Client: An asparagine forms the very tip of my target, a thioredoxin domain-containing protein from Mycoplasmopsis. How does my antibody Fv meet it?

The target is: MKEVIWKEIEPIIYNEHNKDTIYFLEFISKWNQEWKVMNKIIQKVEEYFKNNNKVVFLQIDADESSLFNNLNSNFEVIRIPTHIIMVNKKIIFKGYDNYPKEIFIDVITNILN

The starting design is: VH: QVQLQQSGPELVRPGASVKMSCKASGYDISIYFMHWVKQRPGQALEWIGMIMGLIGRITLNQKFRGKATLNVDKSSNTAYMQLSSLTSEDSAVYYCARKSMESAYWGQGTTLTVSS VL: DIQMTQSPASLSASVGETVTITCRASENVNNQLTWYQQKQGKSPQLLVYNANNLAEGVPSRFSGSGSGTQFSLKINSLQPEDFGGYFCQHTKRKPWTFGGGTKLEVK

A model of the two together, with the target as the first chain:
């Protein structure tokens, strides 16, 4: 999963040219190691979609981005990790729990098909 | 262990409505898509639609829009499908199924008979 | 809608034989093709997902193959418990349609 700087990726995600791209955003922290368990699961989800260029997986540092506990953000990053699936500037999935890979695959597949 | 228990058989008159249930055990019904499928003898199975309570997402086959209504009740861990304006063409076995890429769990089916 | 054409509609075979059931899609469904078994009076059971992956607990005598528009389910060395119905479903584009089914009967 590619780690990105939020300020650099945000204009790309919200660009009209990318309105059909599905973004999986994983918010992580240097202070919390709990996200590493989910990172392995999300890597399997990423592998499932490896040949689909409309599905993009991004890892974002919640502290560096200033999105952790940011009341002005619609992502509501209040726990680490936070899982976001979005398309066309809209959040479709927001979750904080440990999920099996099929939940993420099913949601993304529902958007694609 | 995952189990789906469907409501019992229904015998109804044309024009009526019916509401079927699918009670889940062994998992939280709201975090997986619940699918509904129609099976008539001598015909291919038909996908009716799916619902995921966690994200509030309902998707119906266009053929069943206006016919089928899907709901999930998290407190009872039960999915529901209502069929309206029943005709003899609605006589079938109806299945609920928790379907994912790598797994599928099916209820035992609910037989609906629409008879004048 | 994507039409799924399954053949044969019925098939007679003996225990120990090898049989192949085919499923053809009216347009490309990539590998998004699932096989189910349904014994008489029972609910369907998952056999194969993504064209060629066996589901948990499915015997290795079952195998799926194909991609695009042509798919096959092969059953090596039929056992008595293998007789029943078989059908495919695609998940490429909604609605997720099923094949017409194959009834596998003992000869």

Consultant: That is N113, and CDR-L3 gathers around it. The heavy chain covers the helix carrying D106, V107 and N110, plus F93 on a strand. Antibody residues take H: or L:, target residues have no prefix, and numbering is sequential along each chain. All structures here are predicted, and each verdict on binding is computed from them, not measured.

Client: Take H:K99→N in CDR-H3. The lysine only grazes D106.

Consultant: This mutant is a poorer predicted binder than the start, our reference until something beats it. It has no reliable docking, and so faint a contact doesn't explain the loss.

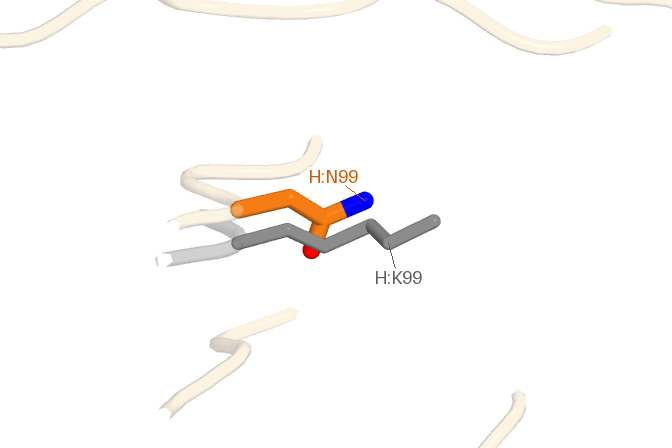
H:K99→N, old side chain gray and new orange, has no target residue near enough to be drawn in blue. Throughout, dashed lines are the polar contacts of just the one model drawn; the text follows the consensus of the predictions, so the two can differ.

Client: What about H:S100→F, L:N50→T and L:T91→I together? The serine brushes E102 and D106, the asparagine brushes Y48, and the threonine's backbone hydrogen-bonds to N113.

Consultant: Predicted binding is weaker, with no trustworthy pose. Phenylalanine may crowd the helix, but no single substitution can be blamed.

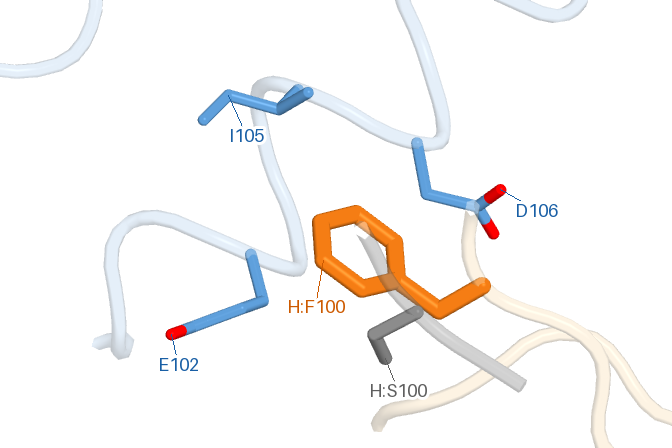
H:S100→F is shown with target E102, I105 and D106.

Client: And H:Y32→S with L:T91→R and L:K92→R? The CDR-H1 tyrosine rests against E102 and I103, while both light-chain residues meet N113.

Consultant: That is also a poorer predicted binder, of uncertain placement. Losing the aromatic ring could matter, as could crowding N113 with arginines.

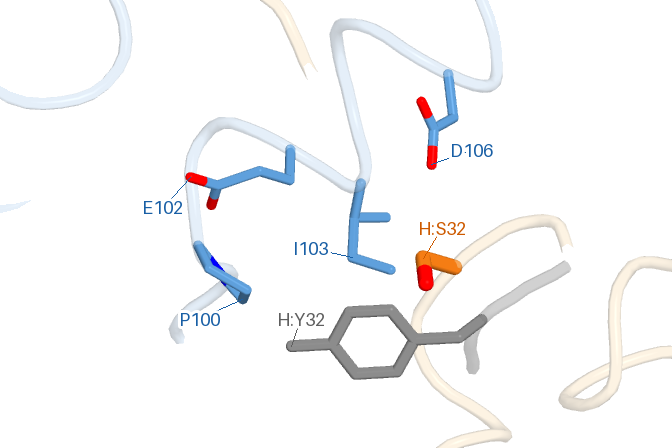
H:Y32→S appears beside target P100, E102, I103 and D106.

Client: H:I55, in CDR-H2, lies against F93 and V107. How does H:I55→Y fare?

Consultant: It is predicted to bind more weakly, and its contacts are unresolved. The space between strand and helix may not accept tyrosine's shape.

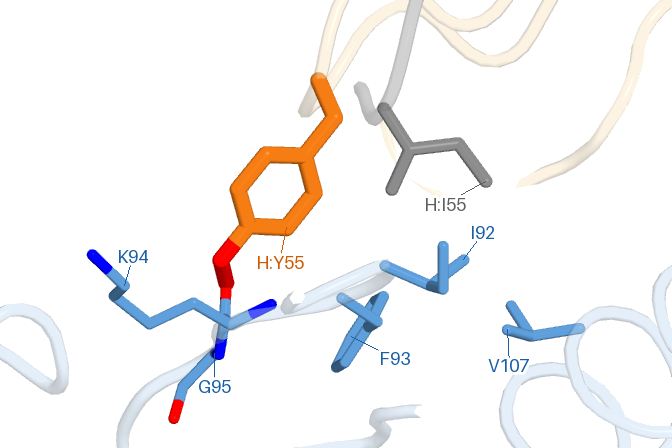
H:I55→Y is drawn with target I92, F93 and V107.

Client: H:M101, in CDR-H3, leans on Y48. What does H:M101→W do?

Consultant: It gives a poorer predicted binder with no dependable pose. Flexible methionine perhaps fits where a rigid double ring cannot.

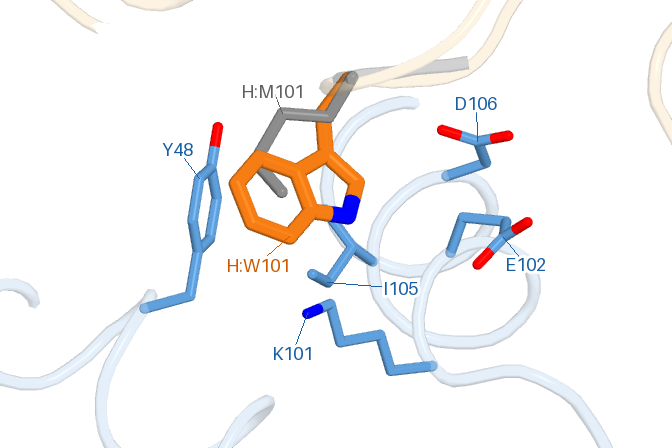
H:M101→W is shown among target Y48, I105 and D106.

Client: Consider H:I31→V, H:L54→V and H:T59→N. The leucine contacts F93 and Y99, while the isoleucine skims I103 and the threonine N110.

Consultant: Together they weaken predicted binding, leaving the arrangement unclear. Valine might fall short of the aromatic pair, though its effect isn't isolated.

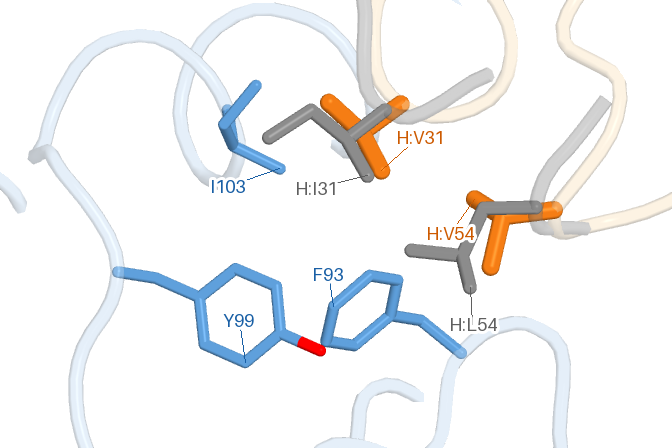
H:L54→V and H:I31→V appear with target F93, Y99 and I103.

Client: H:E102, in CDR-H3, forms a salt bridge with K101. What about H:E102→G?

Consultant: This mutant is predicted to bind more tightly and becomes the reference. Glycine makes no lasting target contact, so its own contacts don't explain the gain. Possibly it lets the loop settle better against the helix.

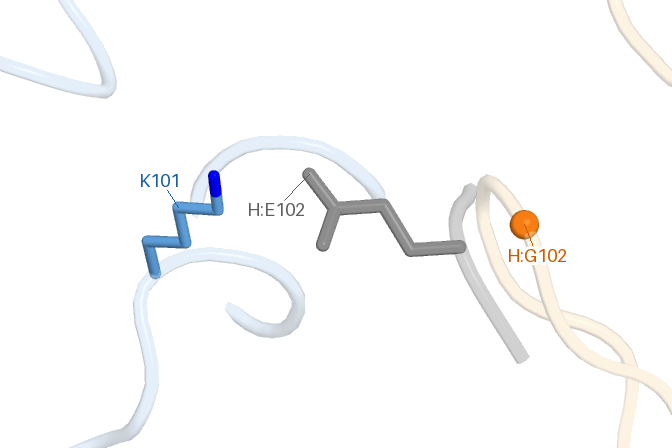
H:E102→G is drawn beside target K101.

Client: On that background, take H:L54→F, at the leucine touching F93 and Y99.

Consultant: It is a far poorer predicted binder, without a credible pose. The larger ring may be hard to accommodate in this version of the antibody.

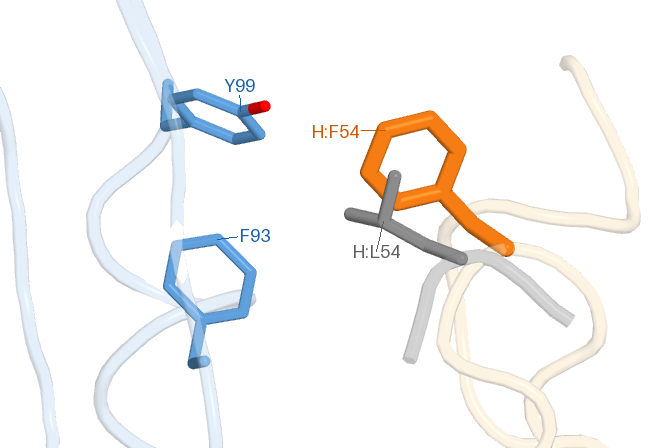
H:L54→F is shown with target F93 and Y99.

Client: And H:I55→L, where isoleucine meets F93 and V107?

Consultant: Predicted binding is much weaker, and no clear docking emerges. Since both tyrosine and the equally sized leucine lose, isoleucine's branching near the backbone probably matters.

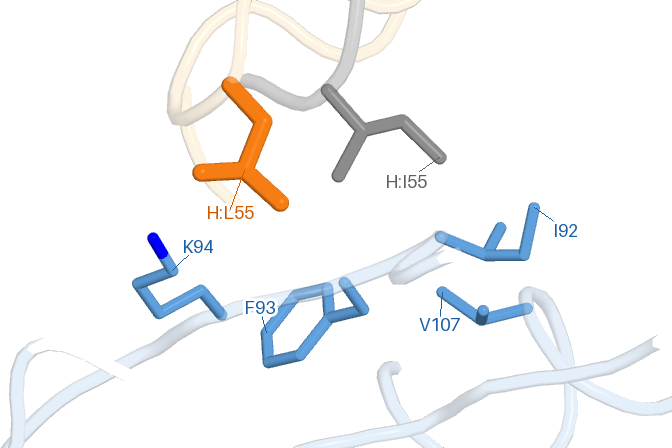
H:I55→L appears with target I92, F93, K94 and V107.

Client: In the reference, L:Q32 of CDR-L1 hydrogen-bonds to N113. What follows from L:Q32→T?

Consultant: It is predicted to bind about as well, so the reference stands. Threonine has no consistent target contact, suggesting that this bond is dispensable.

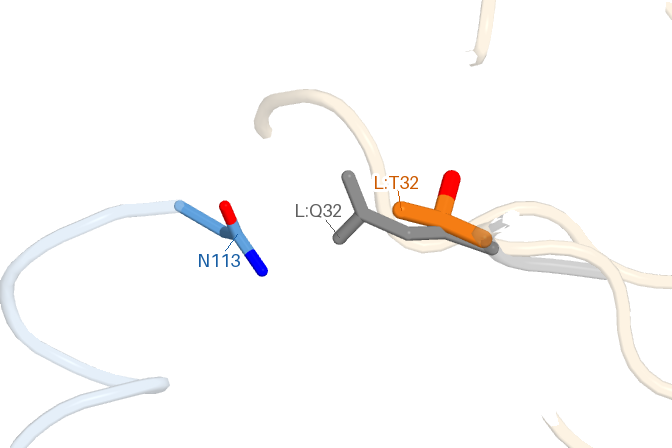
L:Q32→T is drawn with target N113.

Client: H:S100 now hydrogen-bonds to D106. How about H:S100→K?

Consultant: That mutant is predicted to bind far more weakly and cannot be placed reliably. Lysine's charge might seem suited to the acidic E102 and D106, but the spot probably needs a small side chain, which would also fit the earlier phenylalanine mutant.

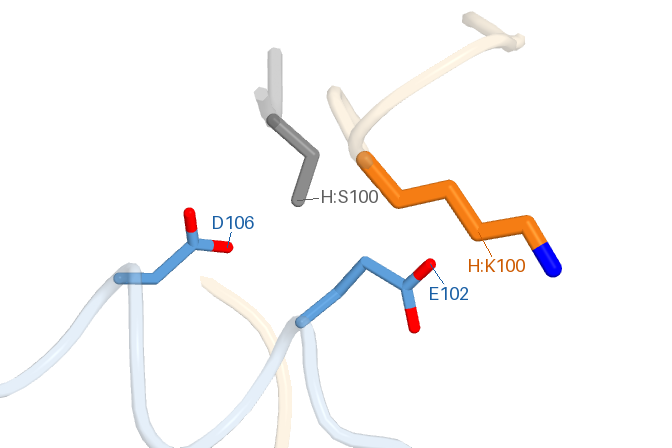
H:S100→K is shown beside target E102 and D106.

Client: L:K92, in CDR-L3, makes only glancing contact with N113. What of L:K92→G?

Consultant: It is a far better predicted binder and takes over as the reference, keeping H:G102. Contact with N113 remains marginal and doesn't account for the gain. Glycine may let the loop fit around the target's end more easily.

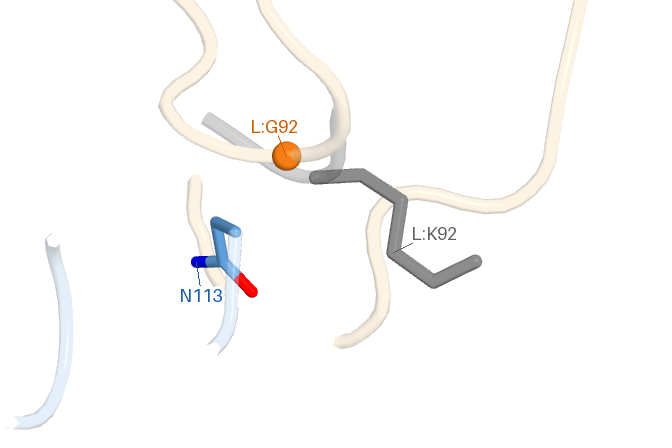
L:K92→G appears next to target N113.

Client: Now H:G53→E, H:L54→F and L:R93→K together. The glycine has no regular target partner, the leucine touches F93 and Y99, and the arginine grazes N113.

Consultant: The trio is predicted to bind more tightly, so all three enter the reference. H:E53 has no stable contact, H:F54 lies against F93 but no longer Y99, and L:K93 still grazes N113. Phenylalanine alone fares badly on the earlier reference, so its effect seems to depend on its companions or on L:G92. No single substitution earns the credit.

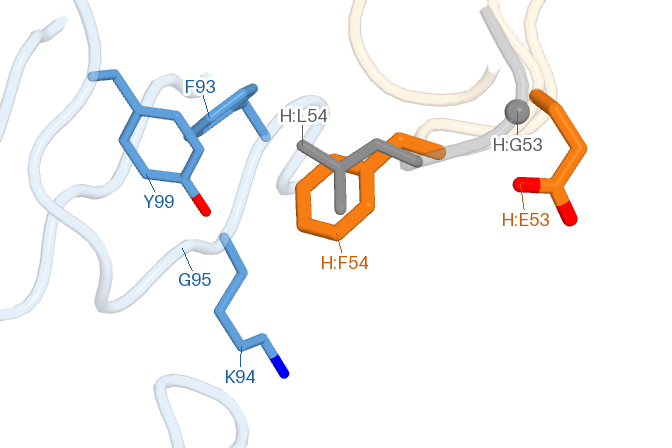
H:L54→F and H:G53→E are drawn with target F93, K94, G95 and Y99.

Client: H:Y32 rests on I103 in this reference. What does H:Y32→F give?

Consultant: A poorer predicted binder, although the ring still meets I103. The hydroxyl may suit the polar surroundings, but no specific contact shows why.

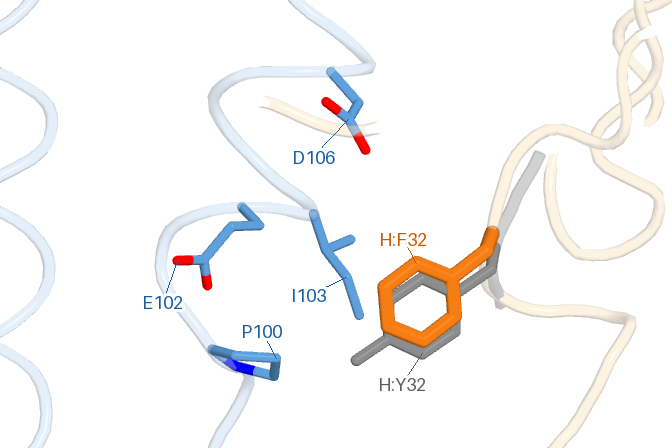
H:Y32→F is shown among target P100, E102, I103 and D106.

Client: H:R57, in CDR-H2, lies along N110 and hydrogen-bonds to it. And H:R57→W?

Consultant: Predicted binding is essentially unchanged, so arginine stays. Tryptophan contacts I92, N110 and I111 but loses the hydrogen bond. Elsewhere, H:I55 loses I92, and the bond between the backbones of L:K94 and N113 disappears. Gains and losses plausibly cancel.

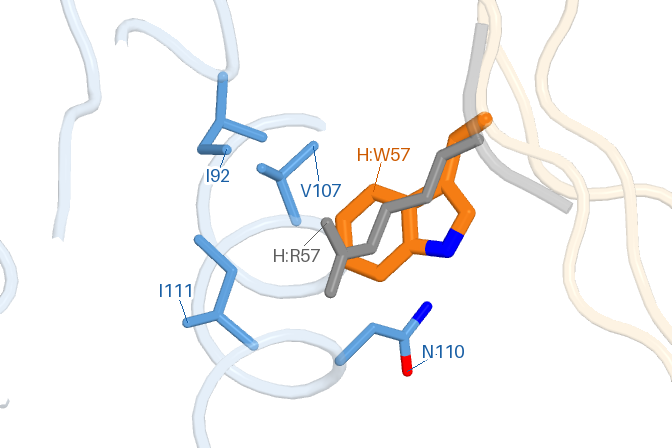
H:R57→W appears with target I92, V107, N110 and I111.

Client: Which design comes out best overall?

Consultant: The one carrying H:G53→E, H:L54→F, H:E102→G, L:K92→G and L:R93→K. It is predicted to bind far more tightly than the start, with a confidently modelled interface.

Its sequence is: VH: QVQLQQSGPELVRPGASVKMSCKASGYDISIYFMHWVKQRPGQALEWIGMIMEFIGRITLNQKFRGKATLNVDKSSNTAYMQLSSLTSEDSAVYYCARKSMGSAYWGQGTTLTVSS VL: DIQMTQSPASLSASVGETVTITCRASENVNNQLTWYQQKQGKSPQLLVYNANNLAEGVPSRFSGSGSGTQFSLKINSLQPEDFGGYFCQHTGKKPWTFGGGTKLEVK

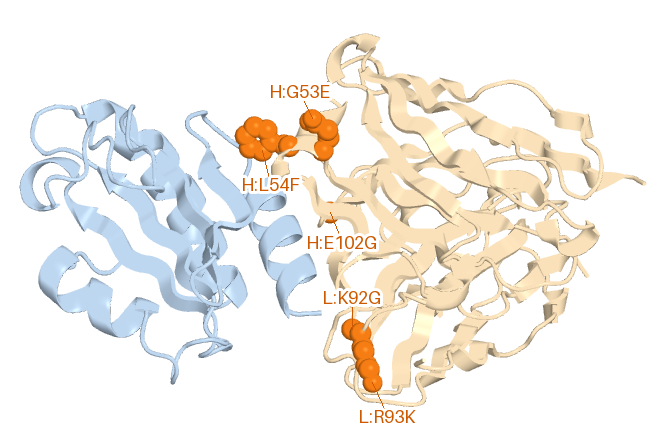
The whole final complex shows the target pale blue, the binder pale orange, and side chains differing from the start as orange spheres.

Client: So what does this target want from a binder?

Consultant: The predictions favor hydrophobic cover over strand and helix: isoleucine at H:55 against I92, F93 and V107, supported by H:F33, H:M52 and, in this context, H:F54. They prefer tyrosine at H:32 over I103 and methionine at H:101 against Y48 and I105.

Polar contacts complete the modelled site. Small H:S100 and the backbone of H:M101 hydrogen-bond to D106, L:N50 to Y48, and H:R57 to N110, though tryptophan serves about as well there. L:T91, L:K94 and L:W96 hold N113.

Glycine is favored over the original charged residues at H:102 and L:92. The predictions argue against bulk at H:100, tryptophan at H:101, removing the hydroxyl at H:32, and even so mild a change as leucine at H:55.